A nanobody facing the arginines of holo-[acyl-carrier-protein] synthase

The chemical problem here is a mixed surface. Arginines crowd the site and call for acidic partners, yet greasy side chains lie between them and call for the opposite. A good binder has to satisfy both without letting one spoil the other. The target is bacterial holo-[acyl-carrier-protein] synthase, the enzyme that loads acyl carrier protein with its phosphopantetheine arm. The binder is a nanobody, numbered sequentially along the chain shown. Every structure and every effect on binding below is computed, a presumably reasonable guess from a structure prediction model and not a measurement.

Target: MLGIDMVNVERIELAIKRRERFLYRVFSPEEIEEVKNRKKFYEALAGKFACKEAVIKALGGGLSPKDISVMHREDGSPYIILSDRARKKFESFMVNSIVVSISHDGGFAIAVAMLEKEVI
Starting binder: EVQLVESGGGLVQAGGSLRLSCVASGILLDDDFMAWYRQPPGNERDWVATIFLDSPTYADSVKGRFTVSRDNAKNTLYLQMNSLEPEDTATYYCWDDLDEIWGQGTLVTVSS

Computed backbone of the complex, before any changes:
Amino acid sequence: MLGIDMVNVERIELAIKRRERFLYRVFSPEEIEEVKNRKKFYEALAGKFACKEAVIKALGGGLSPKDISVMHREDGSPYIILSDRARKKFESFMVNSIVVSISHDGGFAIAVAMLEKEVI
Amino acid sequence: EVQLVESGGGLVQAGGSLRLSCVASGILLDDDFMAWYRQPPGNERDWVATIFLDSPTYADSVKGRFTVSRDNAKNTLYLQMNSLEPEDTATYYCWDDLDEIWGQGTLVTVSS
């Protein structure tokens, strides 16, 4: 199972500026806190959003962006935290993990999500 | 007052088509995360399709047959339903995730 999404950073910025509720309905307090002081705040949020959409697609849809929290490790690599509802969908695929990657360029953010079985 | 009003439901023969509309008032749909759900008789409400920033996703059972779209000028969300099957019989609801509101529903009955 593979999901991919690309989002225009300006579209995320405008959505937040038009309705501040967009920010708090899409992103968790922890996600916002992680990036609140970043110079490229909207680019960072667009990356998280693309990642949420990629994961939702990989899990077969029917989830809200808030069901997927996108955080970063100390080395800068992304990882996800699933809501109870998203975790149930993940477990139905009988796989070991979801791996994600995020990239930014040219005013766009792109993310990939893949369900992986552990290979020993 | 914020409202979503669905219309376009009705009785249709299997293999037929219907187009559902969901008109919003009191809010602008613009870039909202919008979805269609359906509730078959005696069953739970099931997800059908979602659209956000012109990026649609679909439940497996409707892929290739249903198309979600929106017209921001008319503040309306659409669900084009083609190749209808009796299993598509349900009350269809639109949902706005940002404001957490449901429409009243529109009944679709597909006869064999």
């Amino acid at each position: 199972m593979l999901g991919i999404d690309m989002v225009n950073v300006e579209r995320i910025e405008l959505a937040i500026k038009r309705r501040e509720r967009f920010l708090y309905r899409v992103f968790s307090p922890e996600e916002i806190e992680e990036v609140k002081n970043r110079k490229k705040f909207y680019e960072a949020l667009a990356g998280k959003f693309a990642c949420k959409e990629a994961v939702i697609k990989a899990l077969g849809g029917g989830l809200s962006p808030k069901d997927i929290s996108v955080m970063h490790r100390e080395d800068g690599s992304p990882y996800i935290i699933l809501s109870d509802r998203a975790r149930k969908k993940f477990e139905s695929f009988m796989v070991n993990s979801i791996v994600v990657s995020i990239s930014h360029d040219g005013g766009f953010a792109i993310a990939v999500a893949m369900l992986e079985k552990e290979v020993i | 007052e914020v409202q979503l009003v669905e219309s376009g439901g009705g009785l249709v023969q299997a293999g037929g088509s219907l187009r559902l509309s969901c008109v919003a008032s009191g809010i602008l749909l613009d870039d909202d995360f919008m979805a269609w759900y359906r509730q078959p008789p005696g069953n739970e409400r099931d997800w059908v399709a979602t659209i956000f920033l012109d990026s649609p996703t679909y439940a497996d059972s409707v892929k290739g047959r249903f198309t979600v779209s929106r017209d921001n000028a008319k503040n309306t969300l659409y669900l084009q339903m083609n190749s209808l099957e009796p299993e598509d019989t349900a009350t269809y609801y639109c949902w706005d995730d940002l404001d957490e509101i449901w429409g009243q529903g529109t009944l679709v009955t597909v006869s064999s």

In the starting model, binder acids D30 and D31 pair with target R18, D32 with R19, D54 with R11, and D99 with R19 and R21. Binder F33 lies on target P65, F52 on F22 and F49, and framework W47 on G61 and G62. This is the first running best. Each candidate changes the running best of its moment, and its swaps are kept only if it is predicted to bind better.

Problem: Three swaps come together: L53→D and T57→V in CDR2, and D99→S in CDR3. L53 lies against target R11, T57 against K57, and D99 forms salt bridges with R19 and R21. Does the L53→D, T57→V, D99→S variant represent an improvement in binding to the target?

Solution: No, a large regression is predicted. The model can't place this binder with confidence, so there are no new contacts to read. Losing the charge of D99 among arginines may contribute, but the three swaps can't be separated. The starting design remains the running best.

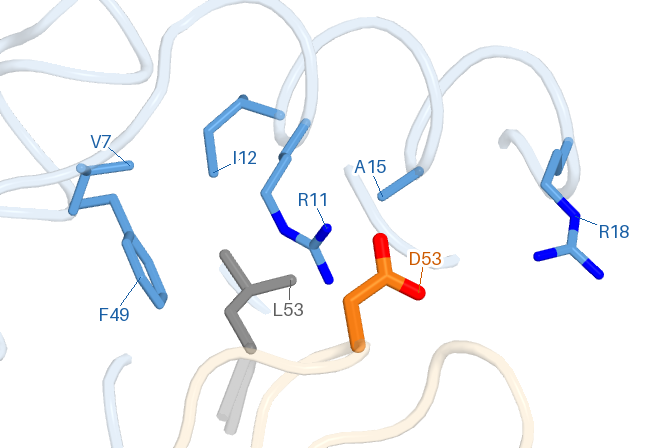
Close-up of L53→D, with the old side chain gray, the new one orange and target residues including R11, I12 and F49 blue. The close-ups each come from a single predicted structure, whose polar contacts are dashed; the text follows the consensus of the predictions, so the two can differ.

Problem: Now D30→N in CDR1 joins D97→N and L98→R in CDR3. D30 pairs with target R18, D97 hydrogen-bonds to S64 and, through its backbone, to R25, and L98 rests on R25. Is this variant an improvement over the running best for binding the target?

Solution: No, it's predicted to be a long step backward, again without a trustworthy pose. Together the swaps remove two negative charges and add a positive one facing an arginine-rich surface, so repulsion is a plausible cause. Which swap matters most is unknown. Nothing is carried forward.

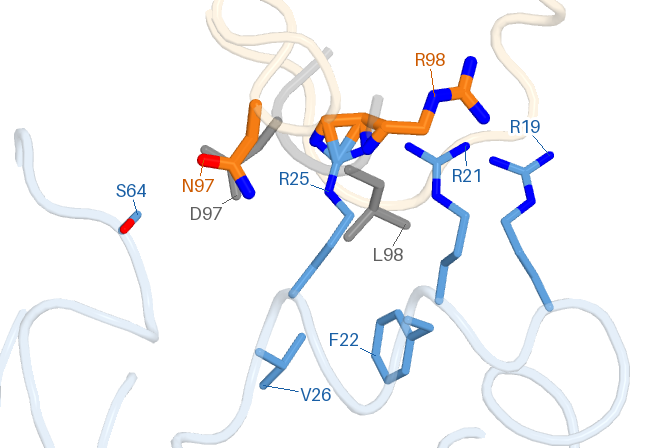
Close-up of L98→R and D97→N with target residues including R21, R25 and S64.

Problem: D31→G is tried alone in CDR1, where D31 forms a salt bridge with target R18. Does D31→G compromise binding relative to the running best?

Solution: No, the prediction matches it. G31 has only a faint contact with F22, and the salt bridge is gone. Perhaps neighbouring D30, which also pairs with R18 in the starting model, covers the loss. The running best keeps D31.

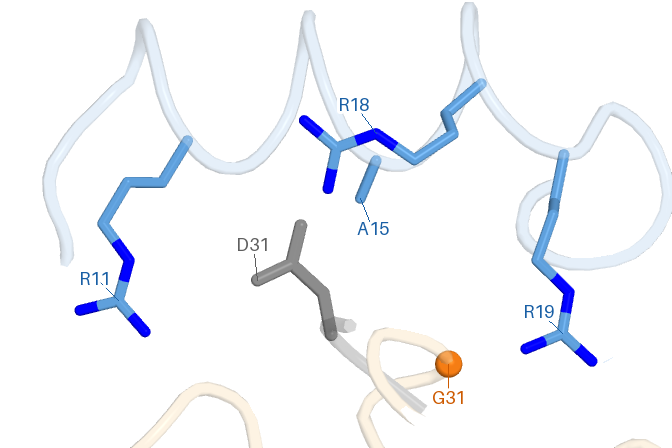
Close-up of D31→G with target residues R11, A15, R18 and R19.

Problem: L98→W puts a large aromatic ring in CDR3, where L98 rests on target R25. State whether L98→W is favourable or unfavourable for binding.

Solution: Favourable, by prediction. W98 reaches R19, R21, F22 and R25, and its backbone hydrogen-bonds to R25. E100 gives up its contacts with R25, while F33 and F52 each gain some. A broad, flat side chain probably suits a surface where arginines flank a phenylalanine. L98→W joins the running best.

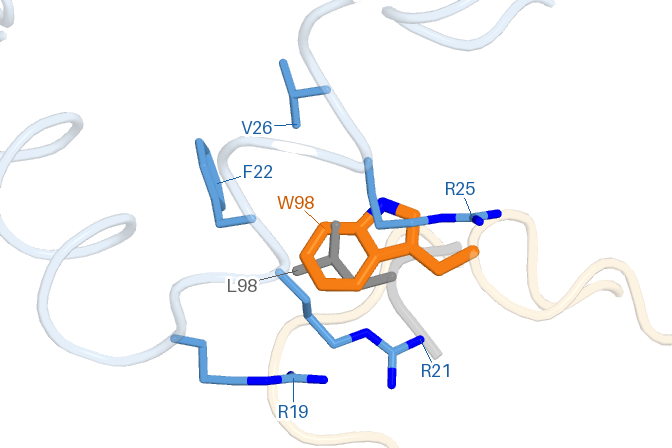
Close-up of L98→W with target residues R19, R21, F22, R25 and V26.

Problem: L53→Y changes a CDR2 leucine that now touches target F22 and F49 and hydrogen-bonds to R11 through its backbone. Suppose L53→Y were present. Would this binder become a poorer binder of the target?

Solution: Yes, a poorer one is expected. Y53 lies against R11 and A15 and loses both phenylalanines; elsewhere, E100 loses a salt bridge with K66. The likely reason is that tyrosine is bulkier and more polar than the leucine it replaces. L53 stays.

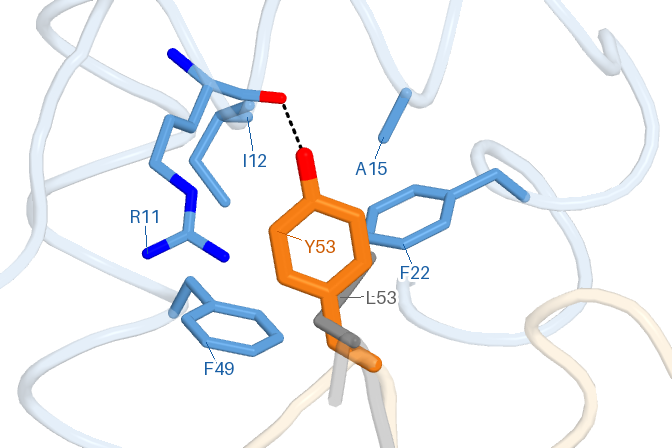
Close-up of L53→Y with target residues R11, I12, A15, F22 and F49.

Problem: F52→L shrinks a CDR2 side chain that touches target F22, V26, F49 and P65. What happens to binding if we go with F52→L?

Solution: It improves, by a wide predicted margin. L52 keeps only F49 and P65, but D31 gains a salt bridge with R11 and contact with F22, and the backbone of L28 hydrogen-bonds to R19. The smaller side chain may leave room for D31, though other contacts are lost and the tally doesn't fully explain so large a gain. F52→L joins L98→W in the running best.

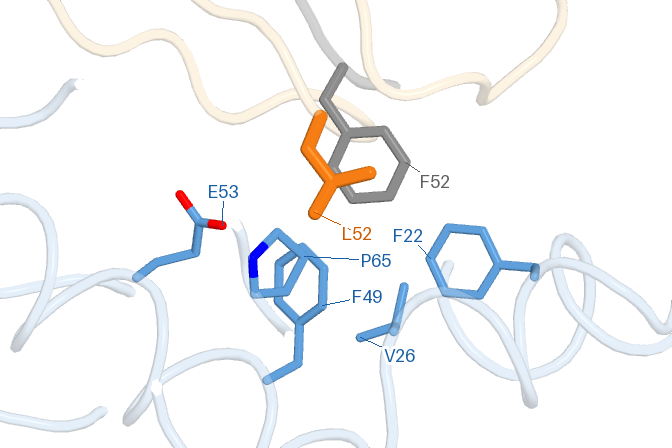
Close-up of F52→L with target residues F22, V26, F49, E53 and P65.

Problem: L29→W in CDR1 comes with W98→D and D99→W in CDR3. L29 only grazes target R19, W98 covers R21, F22, R25 and V26, and D99 forms a salt bridge with R21. Does this variant represent an improvement in binding to the target?

Solution: No, a large regression is predicted, and the binder shifts on the target. D98 gains a salt bridge with R25 but loses its other neighbours, W99 only grazes R21, and W29 finds no lasting partner. Swapping acid and aromatic probably misplaces both, though L29→W clouds the verdict. The running best is unchanged.

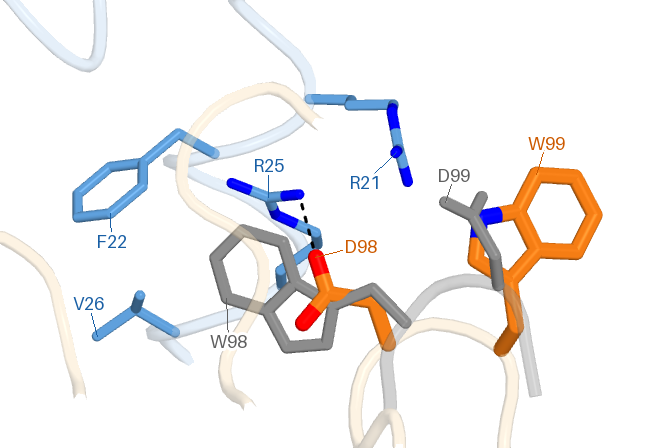
Close-up of W98→D and D99→W with target residues R21, F22, R25 and V26.

Problem: D54→E lengthens a CDR2 acid that forms a salt bridge with target R11. Is the D54→E variant an improvement over the running best for binding the target?

Solution: No, it's predicted to be on par. E54 keeps the salt bridge and also lies along R11. Both side chains carry the same charge, which is probably what counts. D54 is retained.

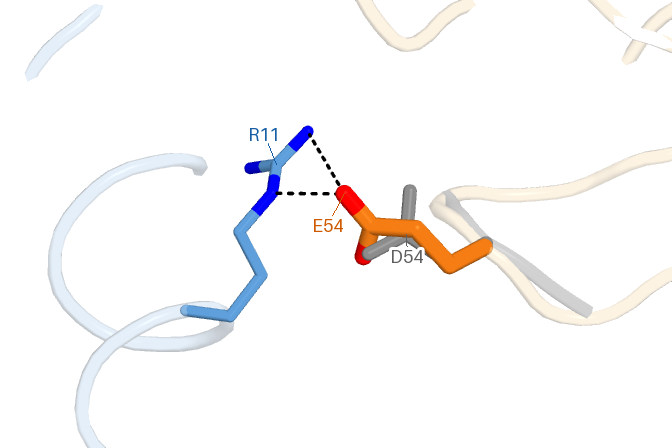
Close-up of D54→E with target residue R11.

Problem: D30→L, L53→V and D99→S are combined. D30 pairs with target R18 and R19, L53 touches R11, I12, F22 and F49, and D99 pairs with R21. Does this variant compromise binding relative to the running best?

Solution: Yes, severely, according to the model. L30 still touches R19 but has no charge to offer, V53 keeps only R11 and F22, and S99 has no lasting contact. D31 also loses its salt bridge with R11. Two acids fewer is a likely handicap, but no single swap can be blamed. None is kept.

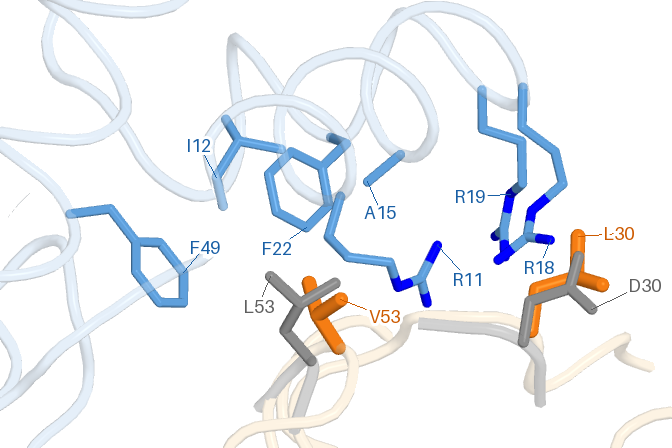
Close-up of L53→V and D30→L with target residues including R11, R18, R19 and F49.

Problem: D30→E is tried alone. D30 forms salt bridges with target R18 and R19. State whether D30→E is favourable or unfavourable for binding.

Solution: Neither; it looks neutral in the prediction. E30 keeps the salt bridge with R18, and its backbone hydrogen-bonds to R19. The preserved negative charge plausibly explains the tie. The running best still has D30.

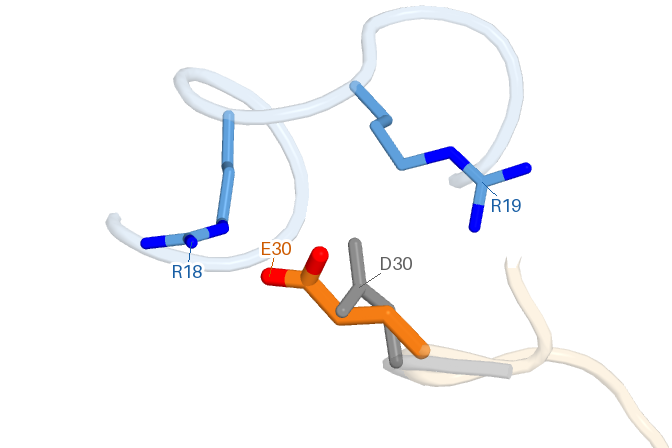
Close-up of D30→E with target residues R18 and R19.

Problem: L28→D in CDR1 comes with L52→K and S55→H in CDR2. The backbone of L28 hydrogen-bonds to target R19, L52 touches F49 and P65, and S55 hydrogen-bonds to D5 and touches E53. Suppose all three were present. Would this binder become a poorer binder of the target?

Solution: Yes, a much poorer one is predicted. K52 pairs with E53 and hydrogen-bonds to the backbone of L63, but it loses F49; H55 makes no lasting contact, and D28 only grazes R19. One new salt bridge apparently doesn't repay the losses, whose shares can't be divided. The running best stands.

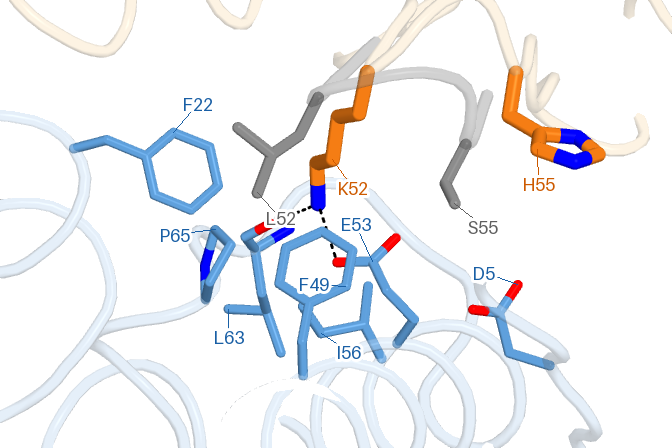
Close-up of L52→K and S55→H with target residues including D5, F49, E53 and P65.

Problem: F33→P removes a CDR1 ring that touches target S64 and P65. What happens to binding if we go with F33→P?

Solution: Binding gets much weaker in the prediction. P33 has no lasting contact, and S55 loses E53, while D97 regains its hydrogen bond to S64. Proline is probably too small to replace the phenylalanine. F33 stays.

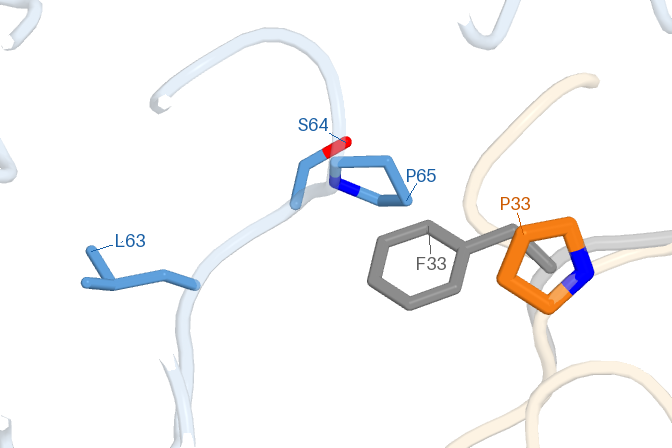
Close-up of F33→P with target residues L63, S64 and P65.

Problem: D30→E returns, now with P56→K in CDR2 and E100→K in CDR3. D30 pairs with target R18 and R19, P56 only grazes K57, and E100 has no lasting contact. Does this variant represent an improvement in binding to the target?

Solution: Yes, a plain improvement is predicted. E30 holds R18, yet K56 and K100 touch the target no more than their predecessors did, and the L28 backbone bond to R19 disappears. D30→E alone was neutral, so the gain seems to need one or both lysines, but the contacts don't show why. All three swaps join the running best.

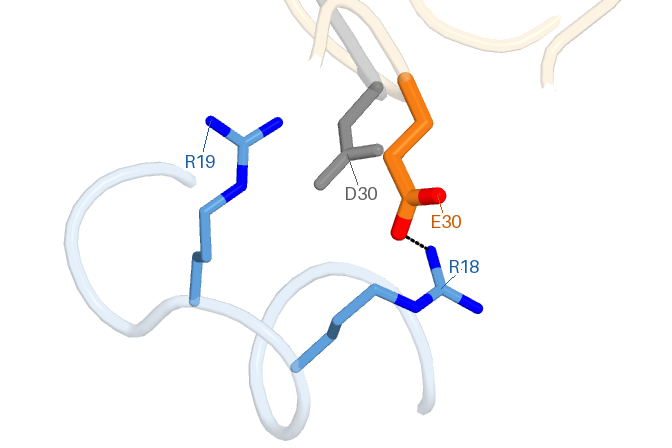
Close-up of D30→E with target residues R18 and R19.

Problem: F33→I tries a smaller greasy side chain where F33 touches target S64 and P65. Is the F33→I variant an improvement over the running best for binding the target?

Solution: No, it's a predicted step backward. I33 keeps P65 but loses S64, and L53 loses I12. Isoleucine is greasy but lacks the size and aromatic ring of phenylalanine, which likely matters. F33 stays again.

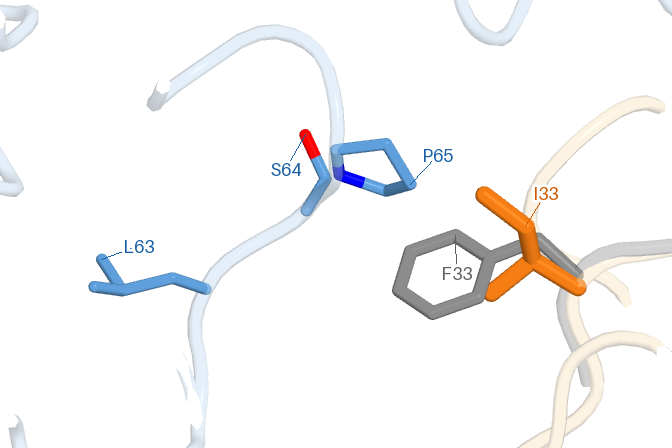
Close-up of F33→I with target residues L63, S64 and P65.

Problem: D54→E is repeated on the newer running best, where D54 again pairs with target R11. Does D54→E compromise binding relative to the running best?

Solution: No, it's expected to match it. E54 keeps the salt bridge; the L28 backbone bond to R19 returns while L53 loses I12. Equal charge again seems to give an equal result. D54 is kept.

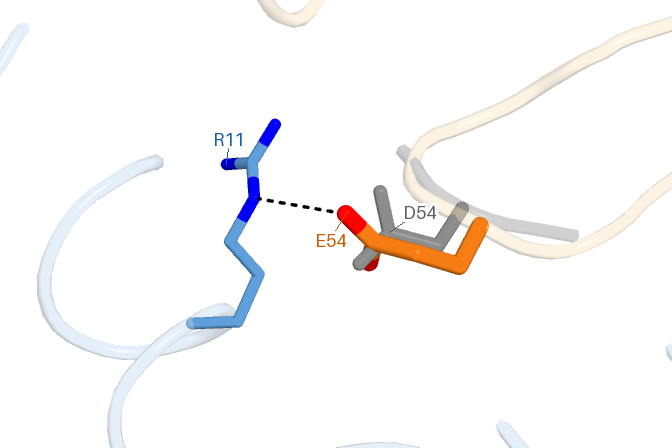
Close-up of D54→E with target residue R11.

Problem: D31→E and F33→K in CDR1 join L52→F in CDR2. D31 pairs with target R11 and R18 and touches A15 and F22, F33 touches S64 and P65, and L52 touches F49 and P65. State whether this combination is favourable or unfavourable for binding.

Solution: Unfavourable, strongly so by prediction. E31 loses R11, and K33 keeps P65 and hydrogen-bonds to the backbone of L63. F52 recovers F22 and V26, so wider contact there doesn't rescue the binder. A positive charge at 33, near so many arginines, may hurt, but the swaps aren't separated. None is carried forward.

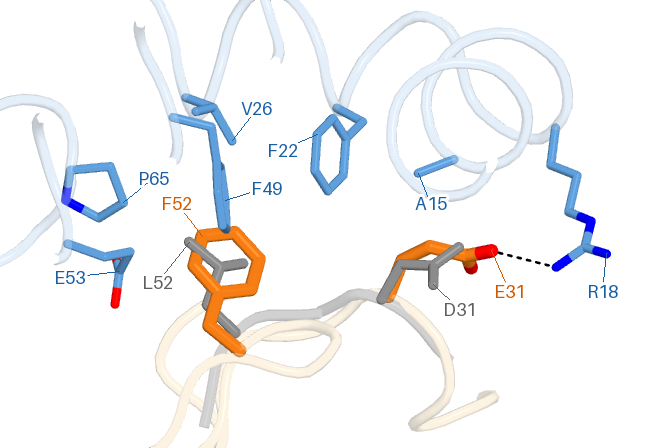
Close-up of D31→E and L52→F with target residues including R18, F22, F49 and P65.

Problem: L53→Y is repeated on the newer running best, where L53 touches target R11, I12, F22 and F49. Suppose L53→Y were present. Would this binder become a poorer binder of the target?

Solution: Yes, a much poorer one is predicted. Y53 hydrogen-bonds to the backbone of R11 and touches A15, but loses I12, F22 and F49. D31 loses R11, A15 and F22 as well. The larger, more polar side chain probably suits this greasy spot badly. L53 stays.

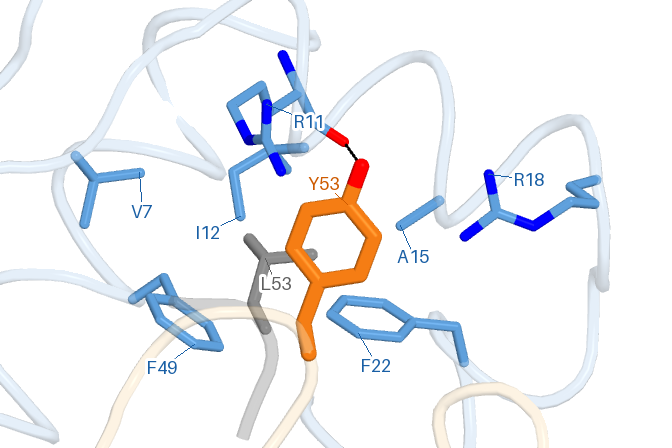
Close-up of L53→Y with target residues including R11, I12, A15, F22 and F49.

The overall best is therefore the starting binder with D30→E, F52→L, P56→K, L98→W and E100→K, predicted to bind far better than the start.

Final binder: EVQLVESGGGLVQAGGSLRLSCVASGILLEDDFMAWYRQPPGNERDWVATILLDSKTYADSVKGRFTVSRDNAKNTLYLQMNSLEPEDTATYYCWDDWDKIWGQGTLVTVSS

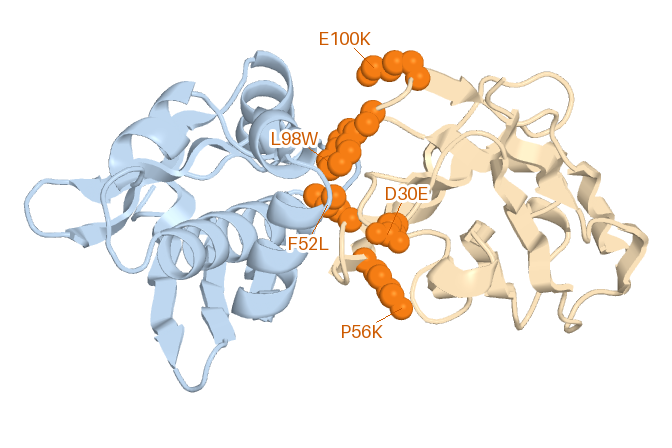
The whole final complex, with the target pale blue, the binder pale orange and the side chains that differ from the start shown as orange spheres.

What does this target want from a binder? The predictions favor acids facing the arginines: D or E at 30 for R18 and at 54 for R11, with D99 kept for R21. Every candidate that lost D99 fared far worse, though always alongside other swaps. D31 looked dispensable in the starting design, but it makes more contacts in the final one, where its removal is untested.

Between the acids, the predictions favor greasy side chains of the right size. Position 53 wants leucine, since tyrosine fared worse both times. Position 52 favors leucine over phenylalanine, so bigger isn't always better. Position 33 wants phenylalanine, as isoleucine and proline both fell short, and position 98 favors tryptophan over leucine. Positive charge at 33, 52 or 98 appeared only in failing combinations, so avoiding it there is sensible but unproven. The lysines at 56 and 100 came with a gain that their contacts don't explain, and they are best treated as an open question.